The target, a virion structural protein or one domain of it: MATTKEKFDSTGGFSIDKTVIVDELRNAKDLNTLEIKNSEYTDSARRTFILRGLNTAVLQLDVNGTQVTIENDTINFVTGHIMGVNASGTVYSAKLESVVFCDSVGATTVLSSMRTVIKDDVPSGQTWNIDPLGSSNRFSYNTTRAGTTNNIKWVAVTEVVSIEWQ

The starting binder, a nanobody: QVQLVESGGGLVQAGGSLRLSCAASGRTDGINYMGWFRQAPGKEREFVAVVIWSSGSTDYAHSVKGRFTISRDNAKNTVYLQMNSLKPEDTAVYYCAVVVLTDSGEEEYYWGQGTQVTVSS

Backbone model:
């Protein structure tokens, strides 16, 4: 006699500590990160994050300065969809694609990077710059504001595809 | 606290060259970028050039692109501005600037004393 695996089913969704994380319309909400990891290929994963910062900054996952972790002995393809905006409606938007290596002792290096600029409204005399940054088992973006005192808000939706290479 | 010492200014004829340098000392860990600004009499201080400390990426004001080159020596926490093909409109006090991020992630600006560059026609 075959047995049927029983499924969990919920009509209202579920929450963690009163914060809804799956609603009744099947929307996932209020996630800090999303990880896809195939249980048969445990040496690889995909992780998605939102990074924020203001002005000249190293972008962060939270107000405590947390950055994306890069594990030892990995090669990582990192995609960032990045936007900088100010109160005047000036927009800088780009996609950064980077290959990031981490060795056995945590040295983290951006091996290469490609930038695709989508919109660049930055006025003459100002620099709004963003570069990928790897350091000590961490990855982020280094943003720069020069030539203006107006606030720039930065957001980077960041996806890391990783594989252990050894 | 970060202290900045600039040097290399002076008087030069149009078409000439000067090289400015700026050495940072004190609390130099956490430097995000170093750069150069300038201020001509009666004008607001304006951006000239920047080098991003972590990547070495550079950027320039449109008015100096192709004529000025910023470079760095990380071991000495020093930035240089090579100014070629100088024009009378480049006459200004040149200020070195460094930006350091605080523990809370806010920008802290430190400025040098300024060095005069005068380009005669």
């Amino acid at each position: 006699m075959a047995t049927t695996k029983e499924k969990f089913d919920s009509t209202g969704g579920f929450s963690i500590d009163k914060t809804v994380i799956v609603d009744e319309l099947r929307n996932a909400k209020d996630l800090n990160t999303l990880e896809i990891k195939n249980s048969e290929y445990t040496d690889s994963a995909r992780r998605t994050f939102i990074l924020r910062g203001l002005n000249t900054a190293v972008l962060q996952l939270d107000v405590n300065g947390t950055q994306v972790t890069i594990e030892n002995d990995t090669i990582n393809f990192v995609t960032g969809h990045i936007m900088g905006v100010n109160a005047s409606g000036t927009v800088y938007s780009a996609k950064l694609e980077s290959v990031v290596f981490c060795d056995s002792v945590g040295a983290t290096t951006v091996l290469s990077s490609m930038r695709t600029v989508i919109k660049d409204d930055v006025p003459s005399g100002q620099t709004w710059n963003i570069d990928p940054l790897g350091s000590s088992n961490r990855f982020s973006y280094n943003t720069t504001r020069a030539g203006t005192t107006n606030n720039i808000k930065w957001v980077a939706v960041t996806e890391v595809v990783s594989i252990e290479w050894q | 606290q970060v202290q900045l010492v600039e040097s290399g200014g002076g008087l030069v004829q149009a078409g000439g060259s000067l090289r400015l340098s700026c050495a940072a000392s004190g609390r130099t860990d956490g430097i995000n970028y170093m750069g150069w600004f300038r201020q001509a009499p009666g004008k607001e201080r304006e951006f000239v050039a920047v080098v991003i400390w972590s990547s070495g990426s550079t950027d320039y004001a449109h008015s100096v692109k192709g004529r000025f080159t910023i470079s760095r020596d990380n071991a000495k926490n020093t930035v240089y501005l090579q100014m070629n093909s100088l024009k009378p409109e480049d006459t200004a006090v040149y200020y070195c600037a460094v930006v350091v991020l605080t523990d809370s992630g806010e920008e802290e600006y430190y400025w040098g004393q300024g060095t005069q560059v005068t380009v005669s026609s």

The site combined target strands, carrying Thr127, Asn129, Asp131, Asn142, Thr144, Arg145 and Ala146, with loops around Thr56, Ser124 and Gly147. Numbering is sequential along each chain, with no antibody scheme, and all replacements are in the binder. Every structure and outcome here was computed, and none was tested experimentally.

## Trial 1: position 33

By the model's reckoning, p.Tyr33Ser was a weaker binder than the starting design. In CDR1, Tyr33 had rested against target Thr56, Thr144 and Ala146 and hydrogen-bonded to the Arg145 backbone. The variant could not be placed reliably, probably because serine was too small to cover that surface.

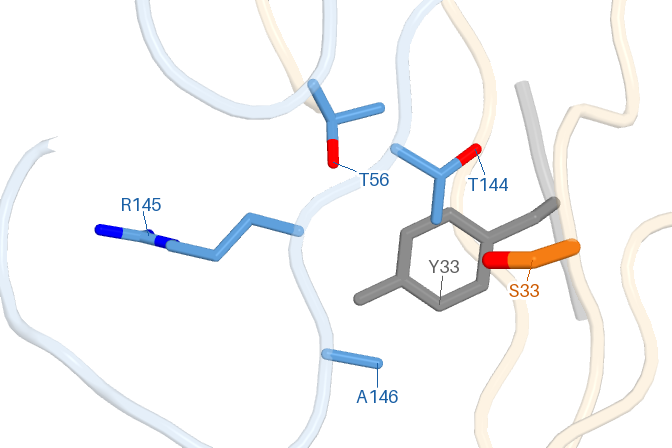
p.Tyr33Ser near target Thr56, Thr144, Arg145 and Ala146, with the old side chain gray, the new one orange and target residues blue. Each close-up shows one of several predicted models, with close polar atoms joined by dashes; the text follows the consensus of the predictions, so the two can differ.

## Trial 2: positions 33 and 109

Predicted affinity after p.Tyr33Ser/p.Tyr109Phe was reduced. Tyr109, in CDR3, had only grazed target Arg145, and removing its hydroxyl did not make up for losing the ring at 33. The binding mode remained uncertain.

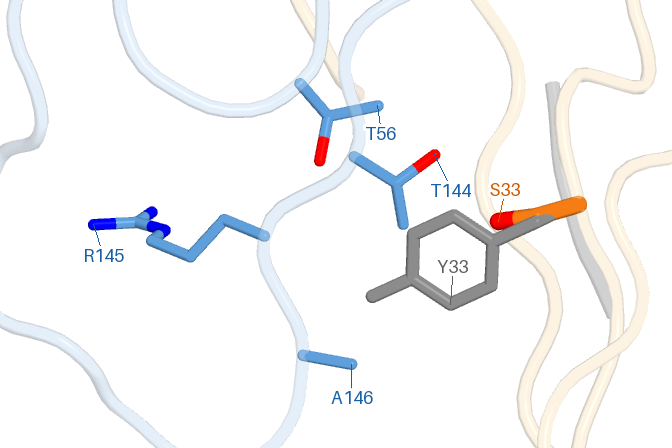
p.Tyr33Ser overlaid on the earlier pose, near target Thr56, Thr144, Arg145 and Ala146.

## Trial 3: position 52

In this model, p.Ile52Phe appeared to leave the binder worse at binding. Ile52, in CDR2, had sat against target Asn129 and Thr144. No dependable complex emerged, suggesting that a rigid ring fitted poorly there.

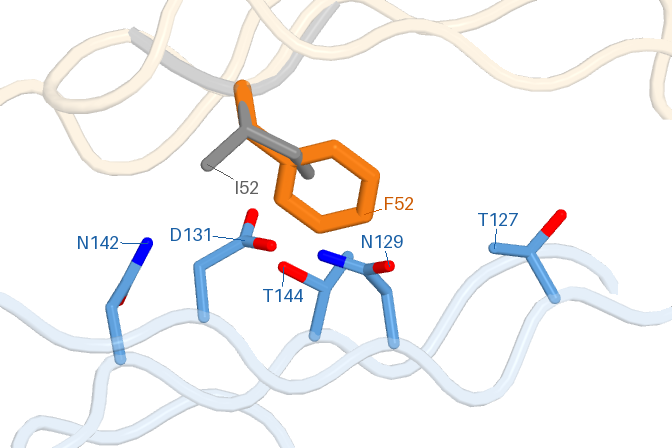
p.Ile52Phe overlaid on the earlier pose, near target Thr127, Asn129, Asp131, Asn142 and Thr144.

## Trial 4: position 101

For p.Leu101Lys, the prediction was worse binding. The CDR3 leucine had leaned on target Thr56 and Ala57, uncharged residues that would offer lysine little compensation for shedding water. The variant's placement was unresolved.

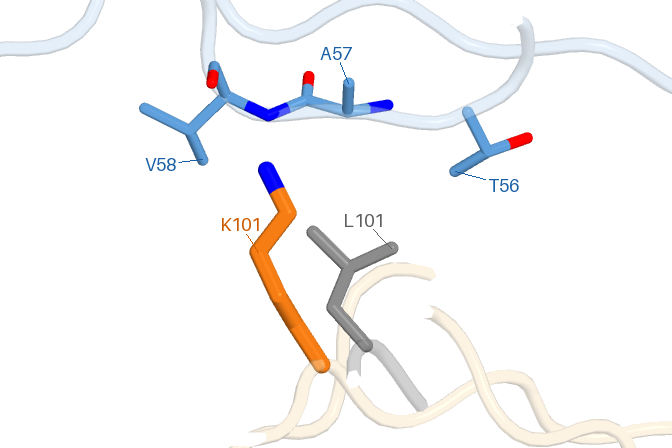
p.Leu101Lys overlaid on the earlier pose, near target Thr56, Ala57 and Val58.

## Trial 5: positions 99 and 107

Taken together, p.Val99Asp/p.Glu107Asp appeared to disfavor binding in the model, and gave no reliable pose. In CDR3, Val99 had merely brushed target Thr56, whereas Glu107 had hydrogen-bonded to its side chain and backbone and formed a salt bridge with Arg145. A shorter acid may have fallen short, though the new charge at 99 could also have been responsible.

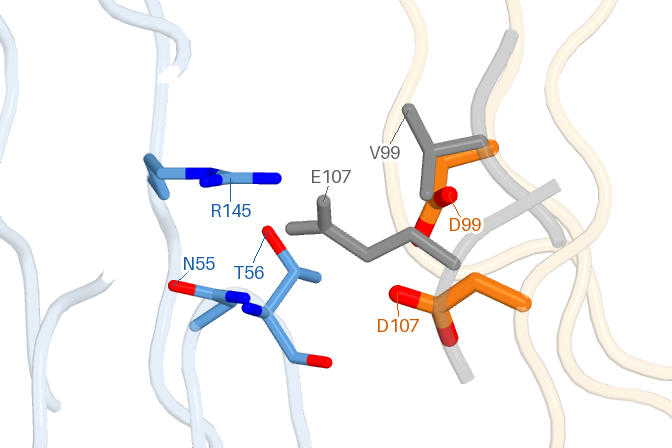
p.Val99Asp/p.Glu107Asp overlaid on the earlier pose, near target Asn55, Thr56 and Arg145.

## Trial 6: positions 32 and 55

The model made p.Asn32Tyr/p.Ser55Glu a weaker binder than the best design so far, still the original. Asn32, in CDR1, had touched target Thr56 and hydrogen-bonded to Asn142; Ser55, in CDR2, had bonded to Asp131. Crowding by tyrosine or repulsion between glutamate and Asp131 might explain why no convincing complex was found.

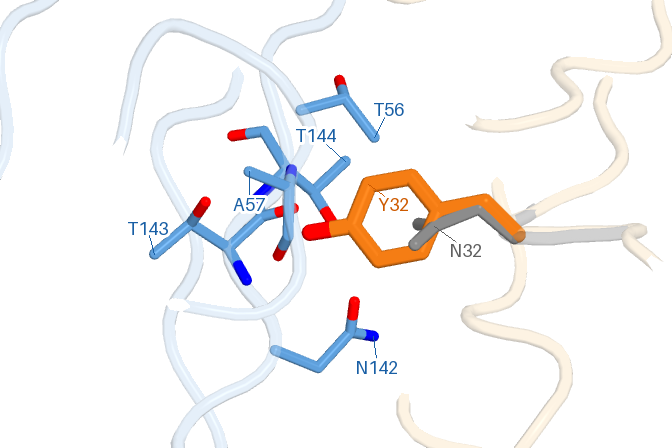
p.Asn32Tyr overlaid on the earlier pose, near target Thr56, Ala57, Asn142, Thr143 and Thr144.

## Trial 7: position 33

Computed affinity after p.Tyr33Trp improved, and the replacement was kept. Tryptophan lay against target Thr144 and Ala146, without tyrosine's Thr56 contact or its bond to the Arg145 backbone. The contacts alone did not explain the gain, but a broader ring may have covered the strand better.

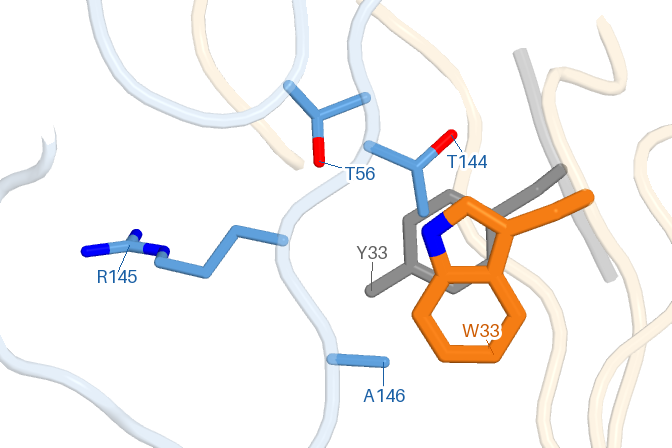
p.Tyr33Trp near target Thr56, Thr144, Arg145 and Ala146.

## Trial 8: positions 32, 50 and 59

With p.Asn32Ala/p.Val50Ile/p.Asp59His, the binder appeared better at binding in the model, and all three were carried forward. Ala32 gave up the bond to target Asn142 and scarcely reached Thr56. In CDR2, Ile50 kept valine's contact with target Thr127, while His59 exchanged aspartate's bond to Thr127 for bonds to Asn129 and Asp131.

The binder also shifted. Its framework Phe47 left target Gly125 and bonded backbone to backbone with Ser124, its Tyr109 bonded to the Thr148 backbone, and its Ser55 and Ser57 lost their bonds to Asp131. Histidine plausibly suited that acidic neighborhood, but no single replacement could be credited.

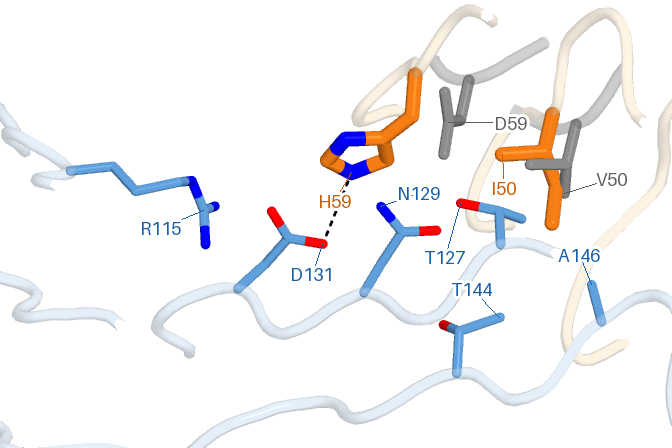
p.Val50Ile/p.Asp59His near target Arg115, Thr127, Asn129, Asp131, Thr144 and Ala146.

## Trial 9: position 107

The forecast for p.Glu107His was much worse binding, with no trustworthy pose. Histidine could not supply glutamate's salt bridge to target Arg145 and probably could not reproduce its bonds to Thr56. Read alongside the aspartate variant, this suggested that both charge and reach mattered.

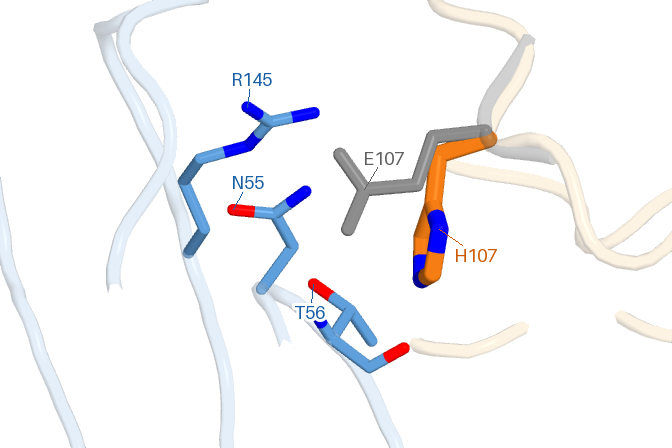
p.Glu107His overlaid on the earlier pose, near target Asn55, Thr56 and Arg145.

## Trial 10: position 52

On its own, p.Ile52Leu was predicted to disfavor binding. Leucine still met target Thr144, but the binder's nearby Ser54 lost its hydrogen bond to Asn142. Moving the side-chain branch may have subtly altered how CDR2 sat.

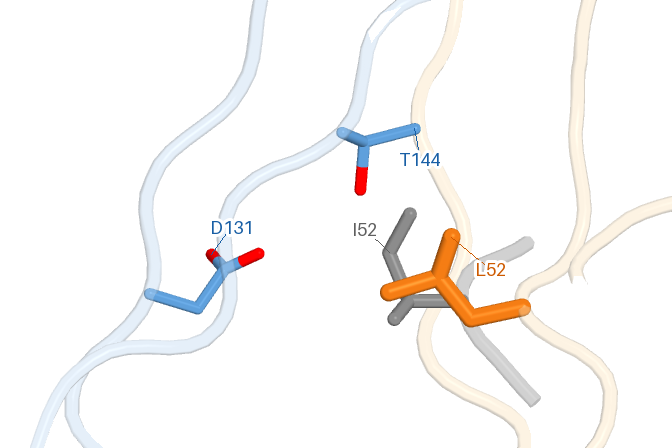
p.Ile52Leu near target Asp131 and Thr144.

## Trial 11: position 52

By the model's estimate, p.Ile52Glu was a far weaker binder than the best design so far, and it could not be positioned with confidence. A carboxylate replaced the hydrophobic contact with target Thr144, probably at the cost of partial burial near acidic Asp131.

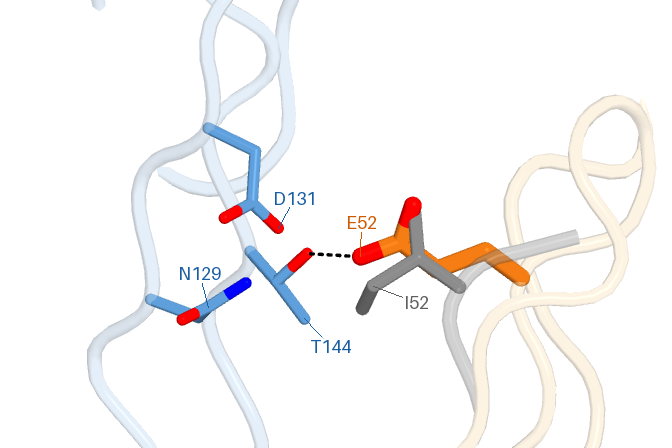
p.Ile52Glu near target Asn129, Asp131 and Thr144.

## Trial 12: position 99

Modelled affinity after p.Val99Ala improved, and alanine was retained. Neither residue touched the target consistently at this stage. Elsewhere, binder Tyr109 gained contact with target Thr149, while Glu107 lost its bond to the Thr56 backbone. The benefit was presumably indirect, perhaps through a resettling of CDR3.

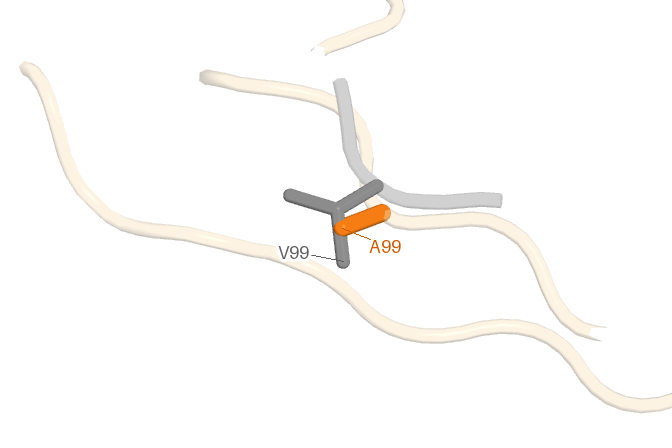
p.Val99Ala, with no target residue close enough to be drawn.

## Trial 13: position 54

In this model, p.Ser54Asp left binding about the same, and it was not adopted. Serine's hydrogen bond to target Asn142 disappeared, and aspartate found no lasting partner. That bond therefore seemed dispensable, and its loss was unlikely to explain the Leu52 result alone.

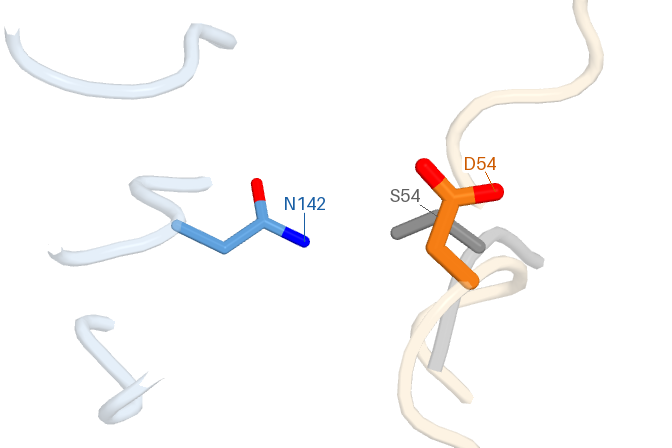
p.Ser54Asp near target Asn142.

## Trial 14: positions 52 and 59

For p.Ile52Glu/p.His59Asn, much worse binding was expected, and the complex was poorly defined. The pair removed the isoleucine against target Thr144 and the histidine bonded to Asn129 and Asp131. Since Glu52 alone had already fared very badly, little could be inferred about Asn59.

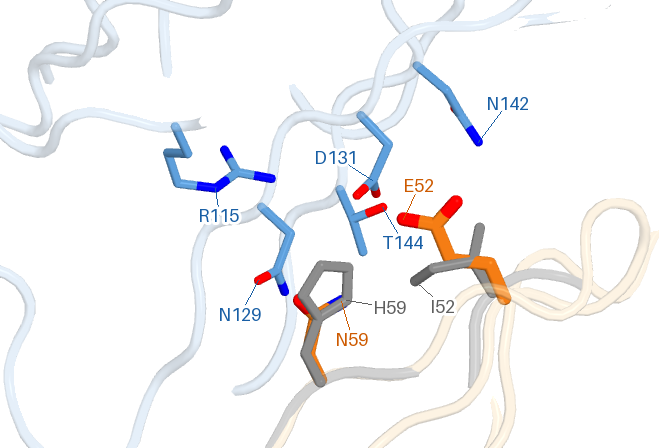
p.Ile52Glu/p.His59Asn overlaid on the earlier pose, near target Arg115, Asn129, Asp131, Asn142 and Thr144.

## Trial 15: positions 50 and 57

Together, p.Ile50Thr/p.Ser57Lys strongly disfavored binding in the model and yielded no credible pose. Ile50 had rested on target Thr127, and Ser57, also in CDR2, had just reached Asp131. Threonine offered less hydrophobic surface, and lysine, despite its complementary charge, may have been too long. Their effects could not be separated.

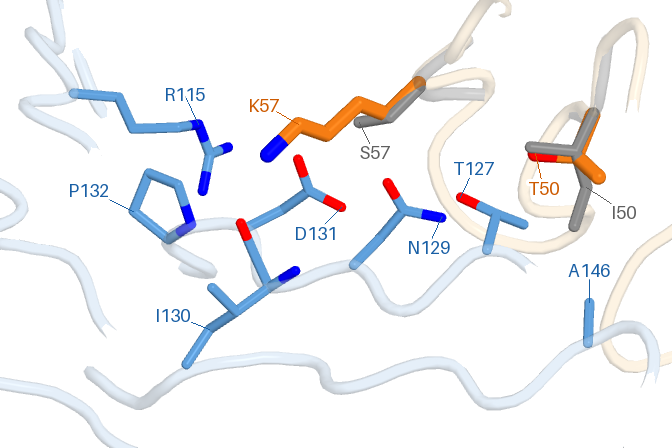
p.Ile50Thr/p.Ser57Lys overlaid on the earlier pose, near target Arg115, Thr127, Asn129, Ile130, Asp131, Pro132 and Ala146.

## Trial 16: positions 54 and 109

The model judged p.Ser54Asp/p.Tyr109Thr a stronger binder than the best design so far, and both were kept. Neither new residue made steady target contact, so position 54 lost its bond to Asn142, and position 109 its bond to Arg145 and contact with Thr149. However, binder Trp33 now lay against target Arg145, and Glu107 regained its bond to the Thr56 backbone. Asp54 alone had been roughly neutral, which pointed to Thr109 or the combination; removing the tyrosine may have made room around Arg145.

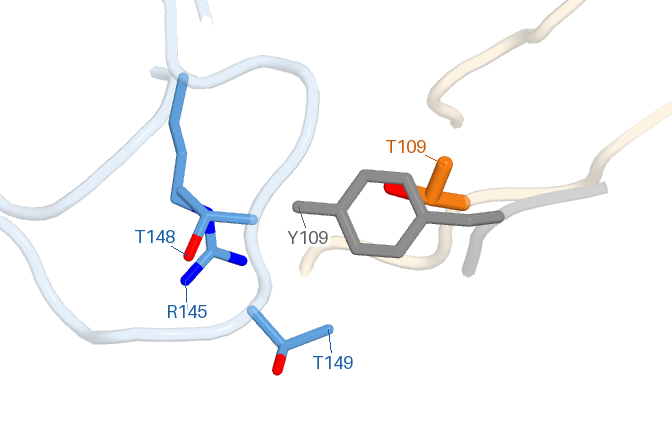
p.Tyr109Thr near target Arg145, Thr148 and Thr149.

## Trial 17: positions 33 and 59

Predicted affinity after p.Trp33Val/p.His59Asp fell sharply, and the pose became uncertain. Trp33 had covered target Thr144, Arg145 and Ala146 and bonded to the Arg145 backbone, a span valine could hardly match. Aspartate, though present at 59 originally, might now have faced target Asp131 in place of the hydrogen-bonding histidine. Either replacement could have contributed.

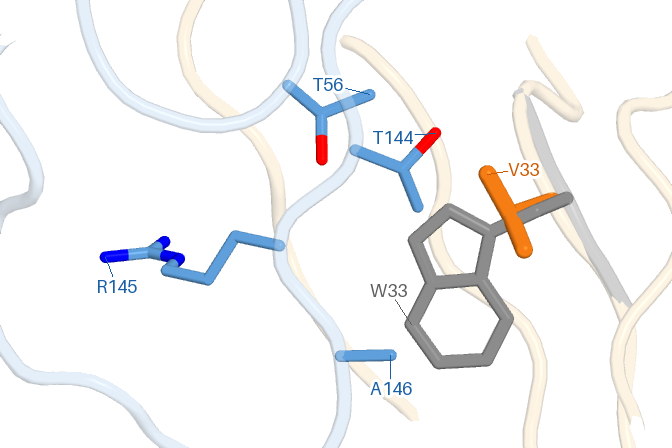
p.Trp33Val overlaid on the earlier pose, near target Thr56, Thr144, Arg145 and Ala146.

## The best design

The best design came from trial 16 and carried p.Asn32Ala/p.Tyr33Trp/p.Val50Ile/p.Ser54Asp/p.Asp59His/p.Val99Ala/p.Tyr109Thr. It was predicted to bind far better than the start, with a confidently modelled interface.

Its sequence: QVQLVESGGGLVQAGGSLRLSCAASGRTDGIAWMGWFRQAPGKEREFVAIVIWDSGSTHYAHSVKGRFTISRDNAKNTVYLQMNSLKPEDTAVYYCAVAVLTDSGEEETYWGQGTQVTVSS

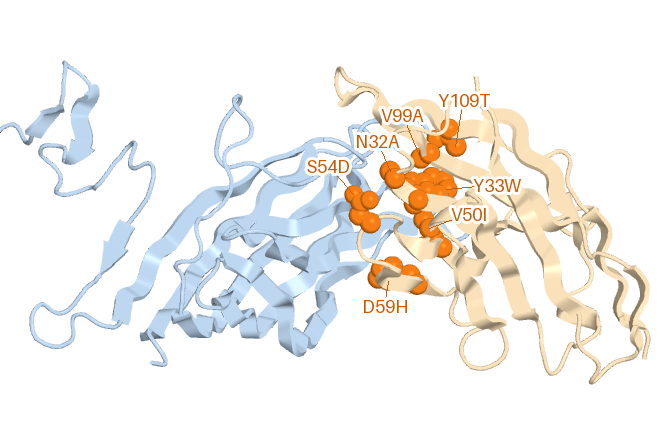
The final complex, with the target pale blue, the binder pale orange and side chains that differ from the start as orange spheres.

## What this target wants

The predictions favored a large aromatic at binder position 33, preferably tryptophan, over target Thr144 to Ala146; isoleucine at 52 against Thr144; and glutamate at 107 between Thr56 and Arg145. With less direct evidence, they favored isoleucine at 50 against Thr127, histidine at 59 bonding to Asn129 and Asp131, and small residues at 99 and 109. Framework Phe37, Arg45, Glu46 and Phe47 completed the interface around target Ser124, Thr127, Ala146 and Gly147, but were never varied.

The predictions argued against shrinking position 33, reshaping or charging 52, putting lysine at 101, and giving up the long acidic side chain at 107.